# Mutating a nanobody against a gammaproteobacterial RNA-binding protein

The target was an RNA-binding protein from Gammaproteobacteria.

Target sequence: MKRHHLKIKPDYLKAILDGDKTFEIRKNDRDFQVGDRVHLYDGERYLIIRIKYITDFAQQEGYVVFSFDWIHGGVL

Starting nanobody, numbered sequentially: QVQLVESGGGLVQAEGSLRLSCLVSGDTGNFNLNGWYRQAPGKQREFVARISMTDSIKYADSVRGRFTISKDNSKKTLYLQMGSLQPEDTAVYYCRLKYSGDYWGQGTQVTVSS

Predicted starting complex, target first:
Amino acid sequence: MKRHHLKIKPDYLKAILDGDKTFEIRKNDRDFQVGDRVHLYDGERYLIIRIKYITDFAQQEGYVVFSFDWIHGGVL
Amino acid sequence: QVQLVESGGGLVQAEGSLRLSCLVSGDTGNFNLNGWYRQAPGKQREFVARISMTDSIKYADSVRGRFTISKDNSKKTLYLQMGSLQPEDTAVYYCRLKYSGDYWGQGTQVTVSS
């Protein structure tokens, strides 16, 4: 299990926190895998997620889309 | 352990009002998403309303203008004020909390008679 630290735009994190966005699309330069933890940080807020499902279907080369579960989050 | 307990359901005449409550027990932190869903007999569970930790509120089109979601963090309680109730609102209403997991209450029956 790896831990990844990713910056995310504030509007994207807000959409996740509002329940509207349940996925991330990322360049897979980190070898993302199911079960990995991801720390999303937008400069003020963070959300720790765990990758639940990942695929590269219909993505540009080198990109993946993954869904996730929430672990916890907060304001720094 | 997080638990959700709904209350406030019952039988009401059309055009009536009800206020549902959802008491949240356990440690949920401040970083959560709260919502109401409902399921009528023979139908899939459907979204009704949600309120996020950023106070962003969303309603299903079918209830907008008639229902109001709110929360009281000091009482750890989520509310749904339902007005102008119609027979089509008859369903089991469920409270949902997304935090370090996805939690649901047992549901409370709302029945609207014509």

All structures and binding effects described here were computed from modelled interfaces, not measured.

## Trial 1: Phe31Ala, Asp55Gly, Tyr99Gly

These mutations shortened one side chain in each of the nanobody's binding loops, CDR1, CDR2 and CDR3. The starting design had no reliable pose, so the old residues had no assignable contacts.

Predicted binding improved, and this variant became the reference. Ala31 packed against target Gly73, Gly99 grazed target Trp70, and Gly55 made no lasting contact. Removing two aromatic rings may have let the loops approach the target, while losing Asp55 may have eased repulsion from target Asp18. No single mutation could be credited.

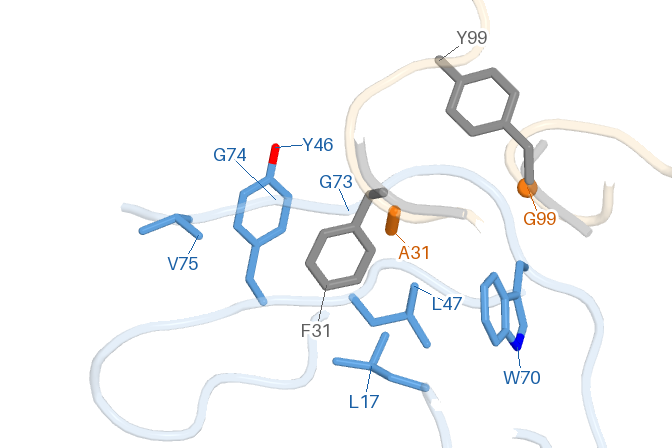
Phe31Ala and Tyr99Gly, with old side chains in gray, new ones in orange, and target residues including Trp70 and Gly73 in blue. Dashes in these pictures mark polar contacts in a single prediction; only those that persist from model to model count as bonds in the text.

## Trial 2: Ala31Ser, Asn32Arg, Thr54Leu

In CDR1, Ala31 rested on target Gly73 and Asn32 brushed target Trp70. Thr54, in CDR2, packed against Leu17 and hydrogen-bonded to Asp18 on a target helix.

The combination was expected to hurt binding severely, and no dependable pose remained. Leucine has no hydroxyl to offer Asp18, and the long arginine may have crowded Trp70.

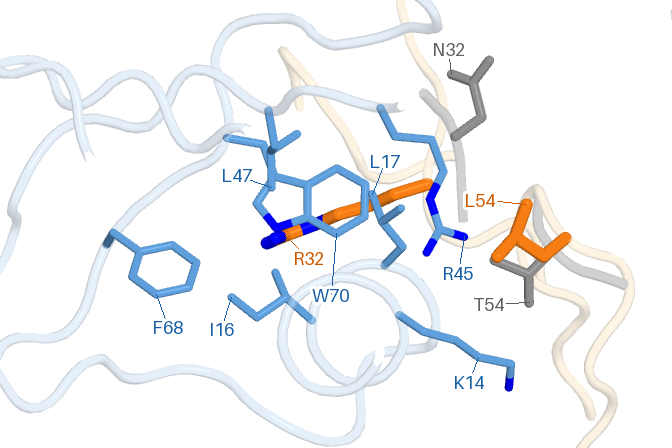
Thr54Leu and Asn32Arg, overlaid on the reference pose with target Lys14, Leu17 and Trp70.

## Trial 3: Ala31Asn, Ser56Asp, Ser100Trp

Ala31 lay against target Gly73, Ser56 in CDR2 against target Asp18, and Ser100 in CDR3 lightly against target Trp70 and Ile71.

Predicted binding fell sharply, and the variant could not be placed with confidence. Asp56 would bring one carboxylate up to another, a likely source of repulsion. The larger residues at 31 and 100 may also have lacked room.

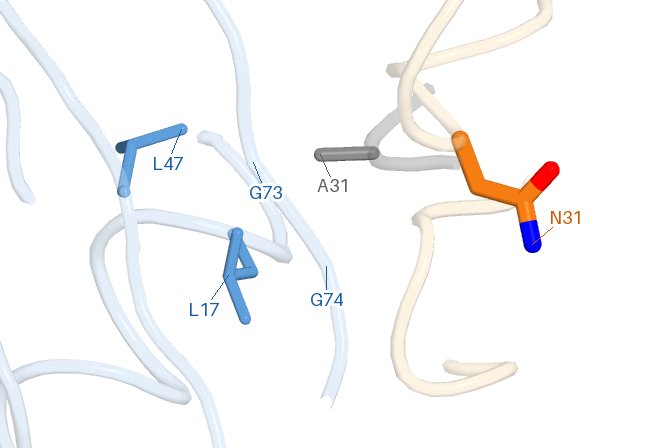
Ala31Asn, overlaid on the reference pose with target Leu17, Leu47, Gly73 and Gly74.

## Trial 4: Gly29Lys, Asn30His, Thr54Ile

Gly29 in CDR1 had no persistent partner, and neighbouring Asn30 skimmed target Gly73 and Gly74. Thr54 touched target Leu17 and Asp18.

This variant was predicted to bind much more weakly and had no trustworthy pose. Isoleucine keeps threonine's branched shape but cannot hydrogen-bond through its side chain. That loss may have mattered, although the CDR1 mutations could also have contributed.

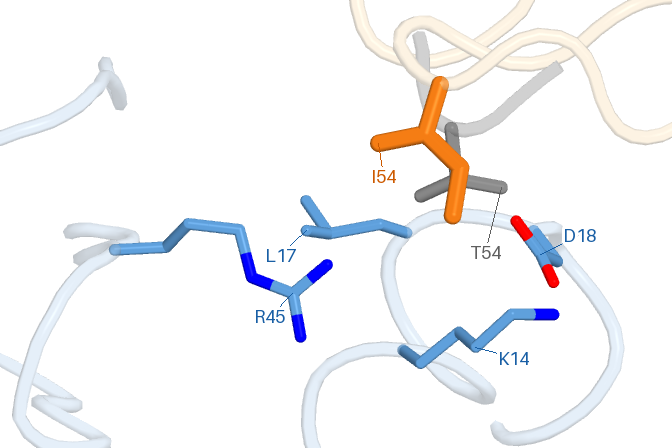
Thr54Ile, overlaid on the reference pose with target Lys14, Leu17 and Asp18.

## Trial 5: Ser52Thr, Lys98Arg, Gly99Met

Ser52 in CDR2 packed against target Asp18 and hydrogen-bonded to it. In CDR3, Lys98 leaned on target Trp70, which Gly99 only just reached.

A large reduction in predicted binding followed, with no settled pose. Threonine retains a hydroxyl, but its extra methyl could disturb a closely fitted hydrogen bond. Methionine also restored bulk at 99, where space may have been scarce.

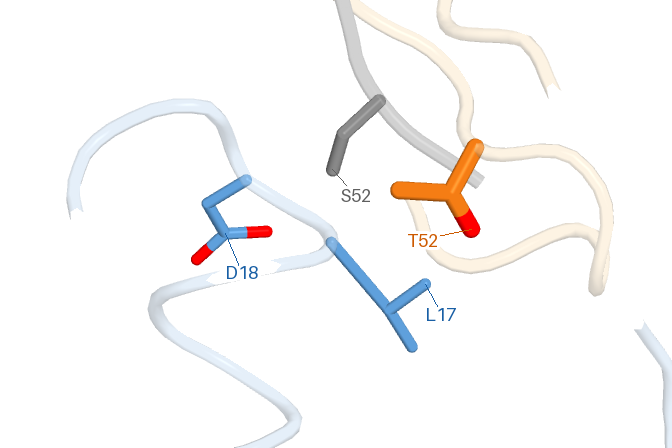
Ser52Thr with target Leu17 and Asp18.

## Trial 6: Asn30His, Ala31Lys, Arg50His

Asn30 and Ala31 faced the target's Gly73 region. Arg50 in CDR2 formed a salt bridge with target Asp20 and a hydrogen bond to the backbone of target Asp18.

Together, the mutations were expected to hurt greatly, and the pose became uncertain. Histidine is shorter than arginine and mostly neutral, so it probably could not maintain those interactions. Lysine may have been too long for position 31.

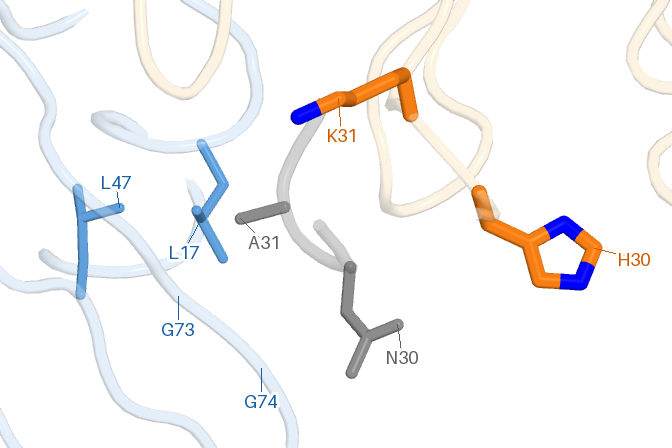
Ala31Lys and Asn30His, overlaid on the reference pose with target Leu17, Gly73 and Gly74.

## Trial 7: Leu33Pro, Thr54Asp, Lys98Arg

Leu33 in CDR1 packed against target Asp18, the hydrogen-bond partner of Thr54. Lys98 contacted target Trp70.

Predicted binding was much reduced, and no convincing complex emerged. Aspartate at 54 would face a like charge on Asp18, while proline, which restricts the backbone and lacks an amide hydrogen, might have distorted CDR1.

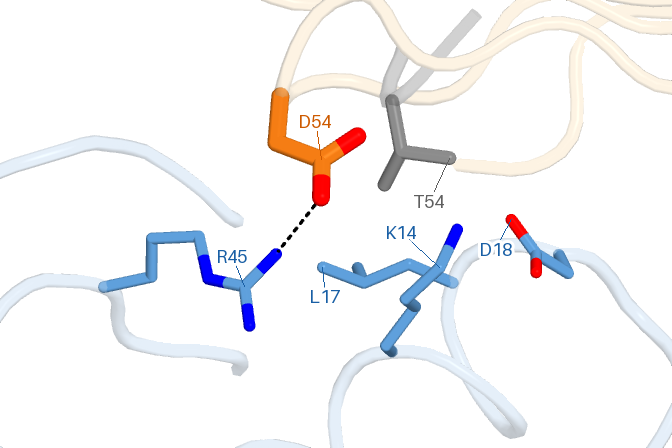
Thr54Asp with target Lys14, Leu17, Asp18 and Arg45.

## Trial 8: Asn30His, Asn32Ile, Leu33Tyr

All three sites lay in CDR1. Asn30 grazed target Gly73 and Gly74, Asn32 grazed target Trp70, and Leu33 sat against target Asp18.

Here predicted binding dropped steeply, leaving no reliable pose. Tyrosine may have overfilled the space beside Asp18, and branched isoleucine may have altered the loop's shape.

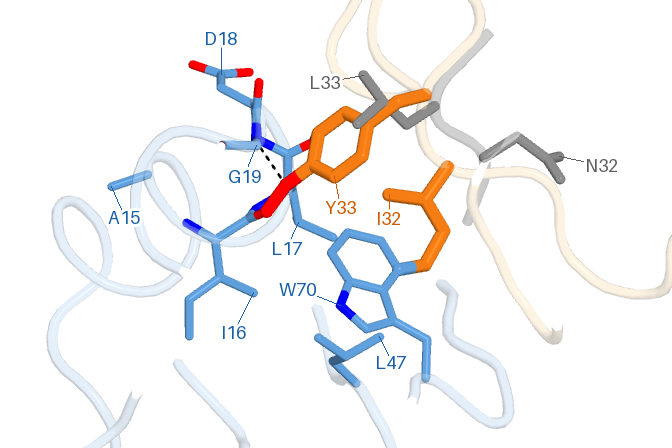
Leu33Tyr and Asn32Ile with target Leu17, Asp18 and Trp70.

## Trial 9: Gly29Arg, Arg50Leu, Lys98Pro

Gly29 made no regular contact, Arg50 engaged target Asp18 and Asp20, and Lys98 lay on target Trp70.

The set was expected to weaken binding greatly, and its placement was unresolved. Leucine can form neither of arginine's polar interactions, and proline could have bent the base of CDR3.

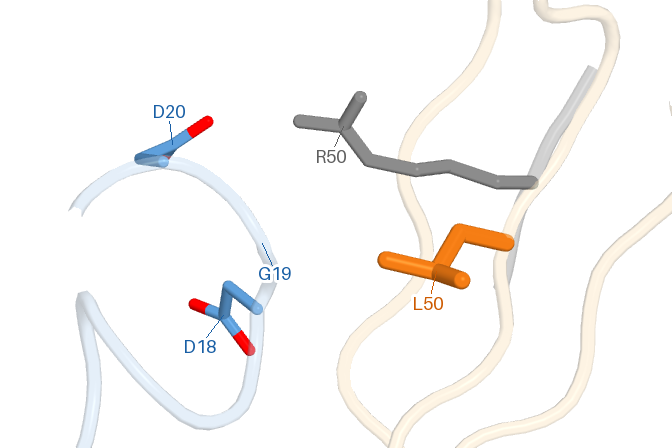
Arg50Leu with target Asp18, Gly19 and Asp20.

## Trial 10: Thr28Gly

Thr28 sat in CDR1 without a consistent target contact.

Predicted binding was essentially unchanged, so the trial 1 design remained the reference. Gly28 also stayed clear of the target, suggesting that the threonine side chain contributed little.

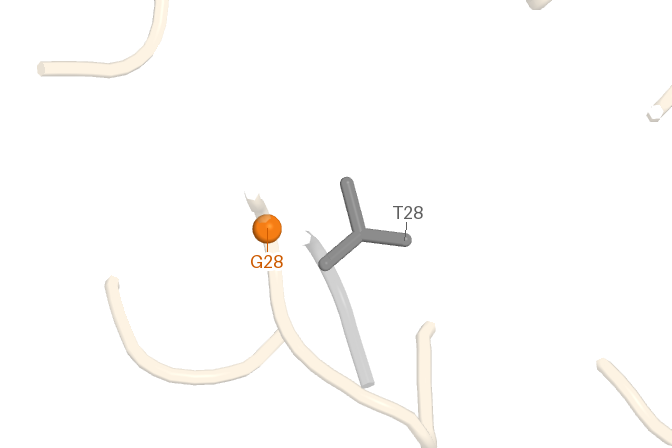
Thr28Gly, with no target residue near enough to be drawn.

## Trial 11: Thr28Gly, Asn30Asp, Asn34Arg

Of these CDR1 residues, only Asn30 regularly reached the target, lightly touching Gly73 and Gly74.

The mutations were expected to help, and all three entered the new reference. Asp30 kept the same light contacts, Gly28 and Arg34 made no steady ones, and Lys98 lost its packing on target Trp70. These contacts did not explain the gain. Since Thr28Gly alone had been neutral, one or both charged residues probably mattered, perhaps by influencing loop conformation.

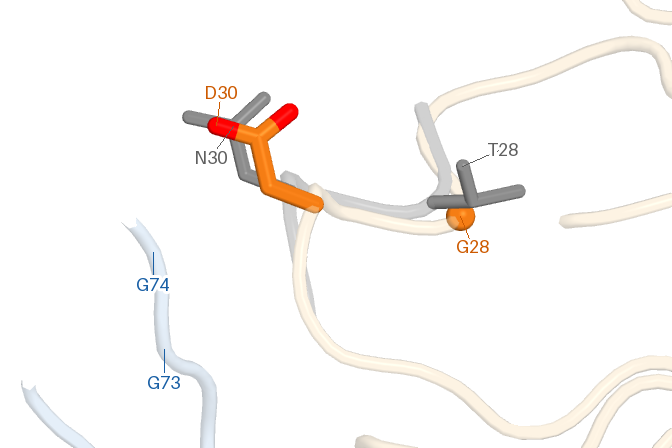
Asn30Asp and Thr28Gly with target Gly73 and Gly74.

## Trial 12: Lys98Glu

This mutation reversed the charge of Lys98, which no longer had a stable target contact.

Predicted binding improved greatly, making this variant the reference. Glu98 made no lasting contact either, but the interface shifted. Thr54 gained packing on target Lys14, and Ser100 on target Trp70. Meanwhile, Ala31 lost a contact with Trp70, and Arg50 lost its hydrogen bond to the target's Asp18 backbone.

The benefit therefore appeared indirect. Glutamate might have suited the newly introduced Arg34 better than lysine did, helping to position the loops, but the contacts did not establish this.

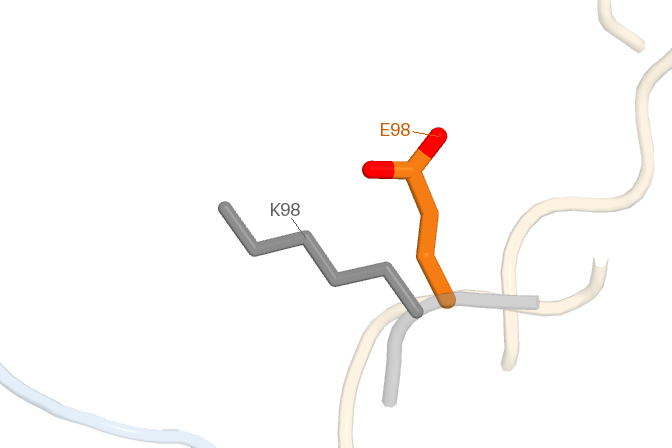
Lys98Glu, with no target residue close enough to appear.

## Trial 13: Asp30Glu, Thr54Ser, Ser56Val

Asp30 brushed target Gly73 and Gly74. Thr54 packed on target Lys14 and Leu17, and both Thr54 and Ser56 now hydrogen-bonded to target Asp18.

Predicted binding suffered badly, and no clear pose was found. Valine removed a hydroxyl at 56, while serine kept the one at 54 but gave up a methyl that probably aided packing. Either loss could have loosened the hold on the helix.

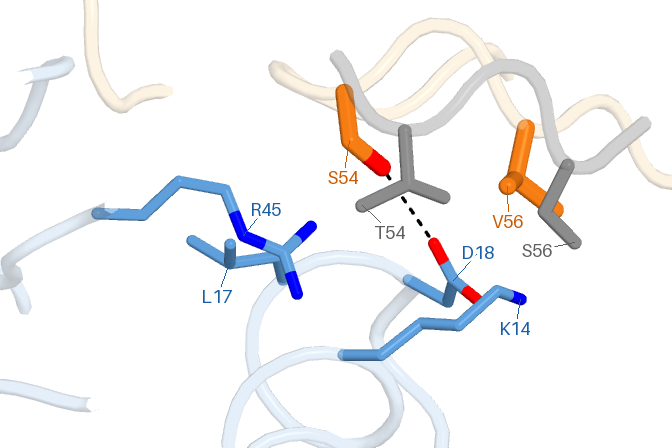
Thr54Ser and Ser56Val with target Lys14, Leu17 and Asp18.

## Trial 14: Ala31Tyr, Asn32Met, Gly99Val

Ala31 packed on target Gly73, while Asn32 and Gly99 made glancing contact with target Trp70.

These substitutions were expected to do substantial harm, and the pose was no longer dependable. Tyrosine restored an aromatic ring at 31 and valine added bulk at 99, plausibly undoing the close approach suggested by trial 1.

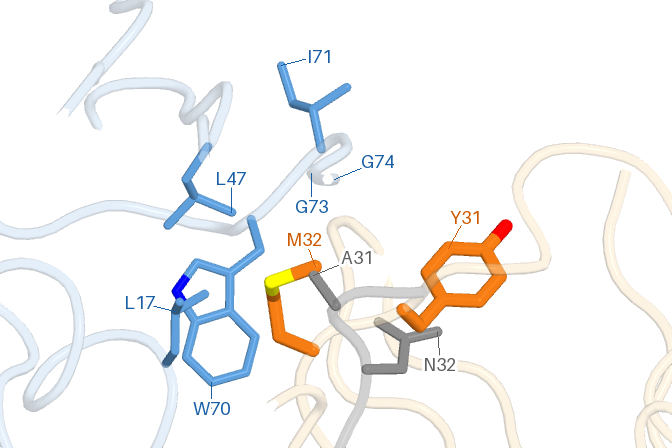
Ala31Tyr and Asn32Met with target Trp70, Gly73 and Gly74.

## Trial 15: Leu33Phe, Met53Trp, Gly99Ser

Met53 in CDR2 packed against target Leu17, Arg45 and Gly74, spanning the helix and strands. Leu33 touched target Asp18, and Gly99 skimmed target Trp70.

The outcome was far weaker predicted binding, without a credible pose. Flexible methionine can adapt to an uneven surface, whereas rigid tryptophan may not have fitted. Phenylalanine at 33 could have added crowding.

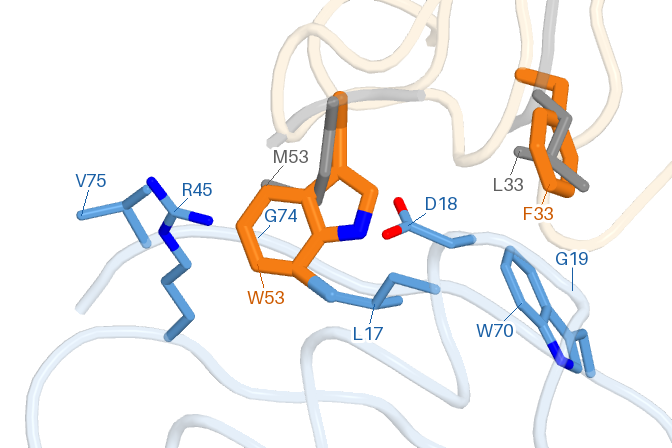
Met53Trp and Leu33Phe with target Leu17, Asp18, Arg45 and Gly74.

## Trial 16: Thr54Asp

Thr54 packed against target Lys14 and Leu17 and hydrogen-bonded to target Asp18.

This single mutation sharply reduced predicted binding and left no reliable pose. Aspartate probably repelled Asp18 while sacrificing both the hydroxyl and the methyl. Needing both groups would also fit the results with leucine, isoleucine and serine, although those came with other mutations.

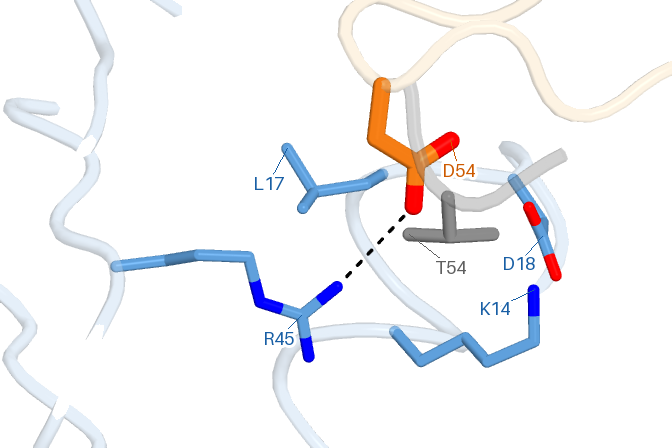
Thr54Asp with target Lys14, Leu17, Asp18 and Arg45.

## The final design

The best design came from trial 12 and carried Thr28Gly, Asn30Asp, Phe31Ala, Asn34Arg, Asp55Gly, Lys98Glu and Tyr99Gly. Its predicted binding was far better than the starting nanobody's, and its interface was modelled with confidence.

Final sequence: QVQLVESGGGLVQAEGSLRLSCLVSGDGGDANLRGWYRQAPGKQREFVARISMTGSIKYADSVRGRFTISKDNSKKTLYLQMGSLQPEDTAVYYCRLEGSGDYWGQGTQVTVSS

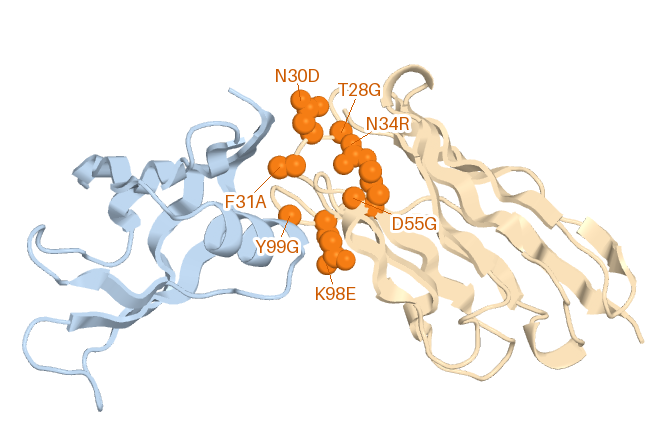
The final complex, with the target in pale blue, the nanobody in pale orange, and side chains differing from the start as orange spheres.

## What this target wants from a binder

The predictions favored an interface centred on target Asp18, with hydrogen bonds from the small hydroxyl-bearing Ser52, Thr54 and Ser56 and packing from Leu33. Thr54 also covered target Lys14 and Leu17, flexible Met53 reached target Leu17, Arg45 and Gly74, and positively charged Lys58 formed a salt bridge with target Asp20.

Along the target's strands, the models favored small residues: Ala31 against Gly73, and Gly99 followed by Ser100, which packed on Trp70 and Ile71. Glutamate at 98 gave the clearest predicted gain from a single mutation, despite making no steady contact itself.

The clearest thing to avoid was aspartate at 54. The predictions also argued against losing the CDR2 hydroxyls, replacing Arg50, introducing prolines at 33 or 98, and adding bulk at 31, 33, 53, 99 or 100, though those warnings came from combined mutations and were less certain individually.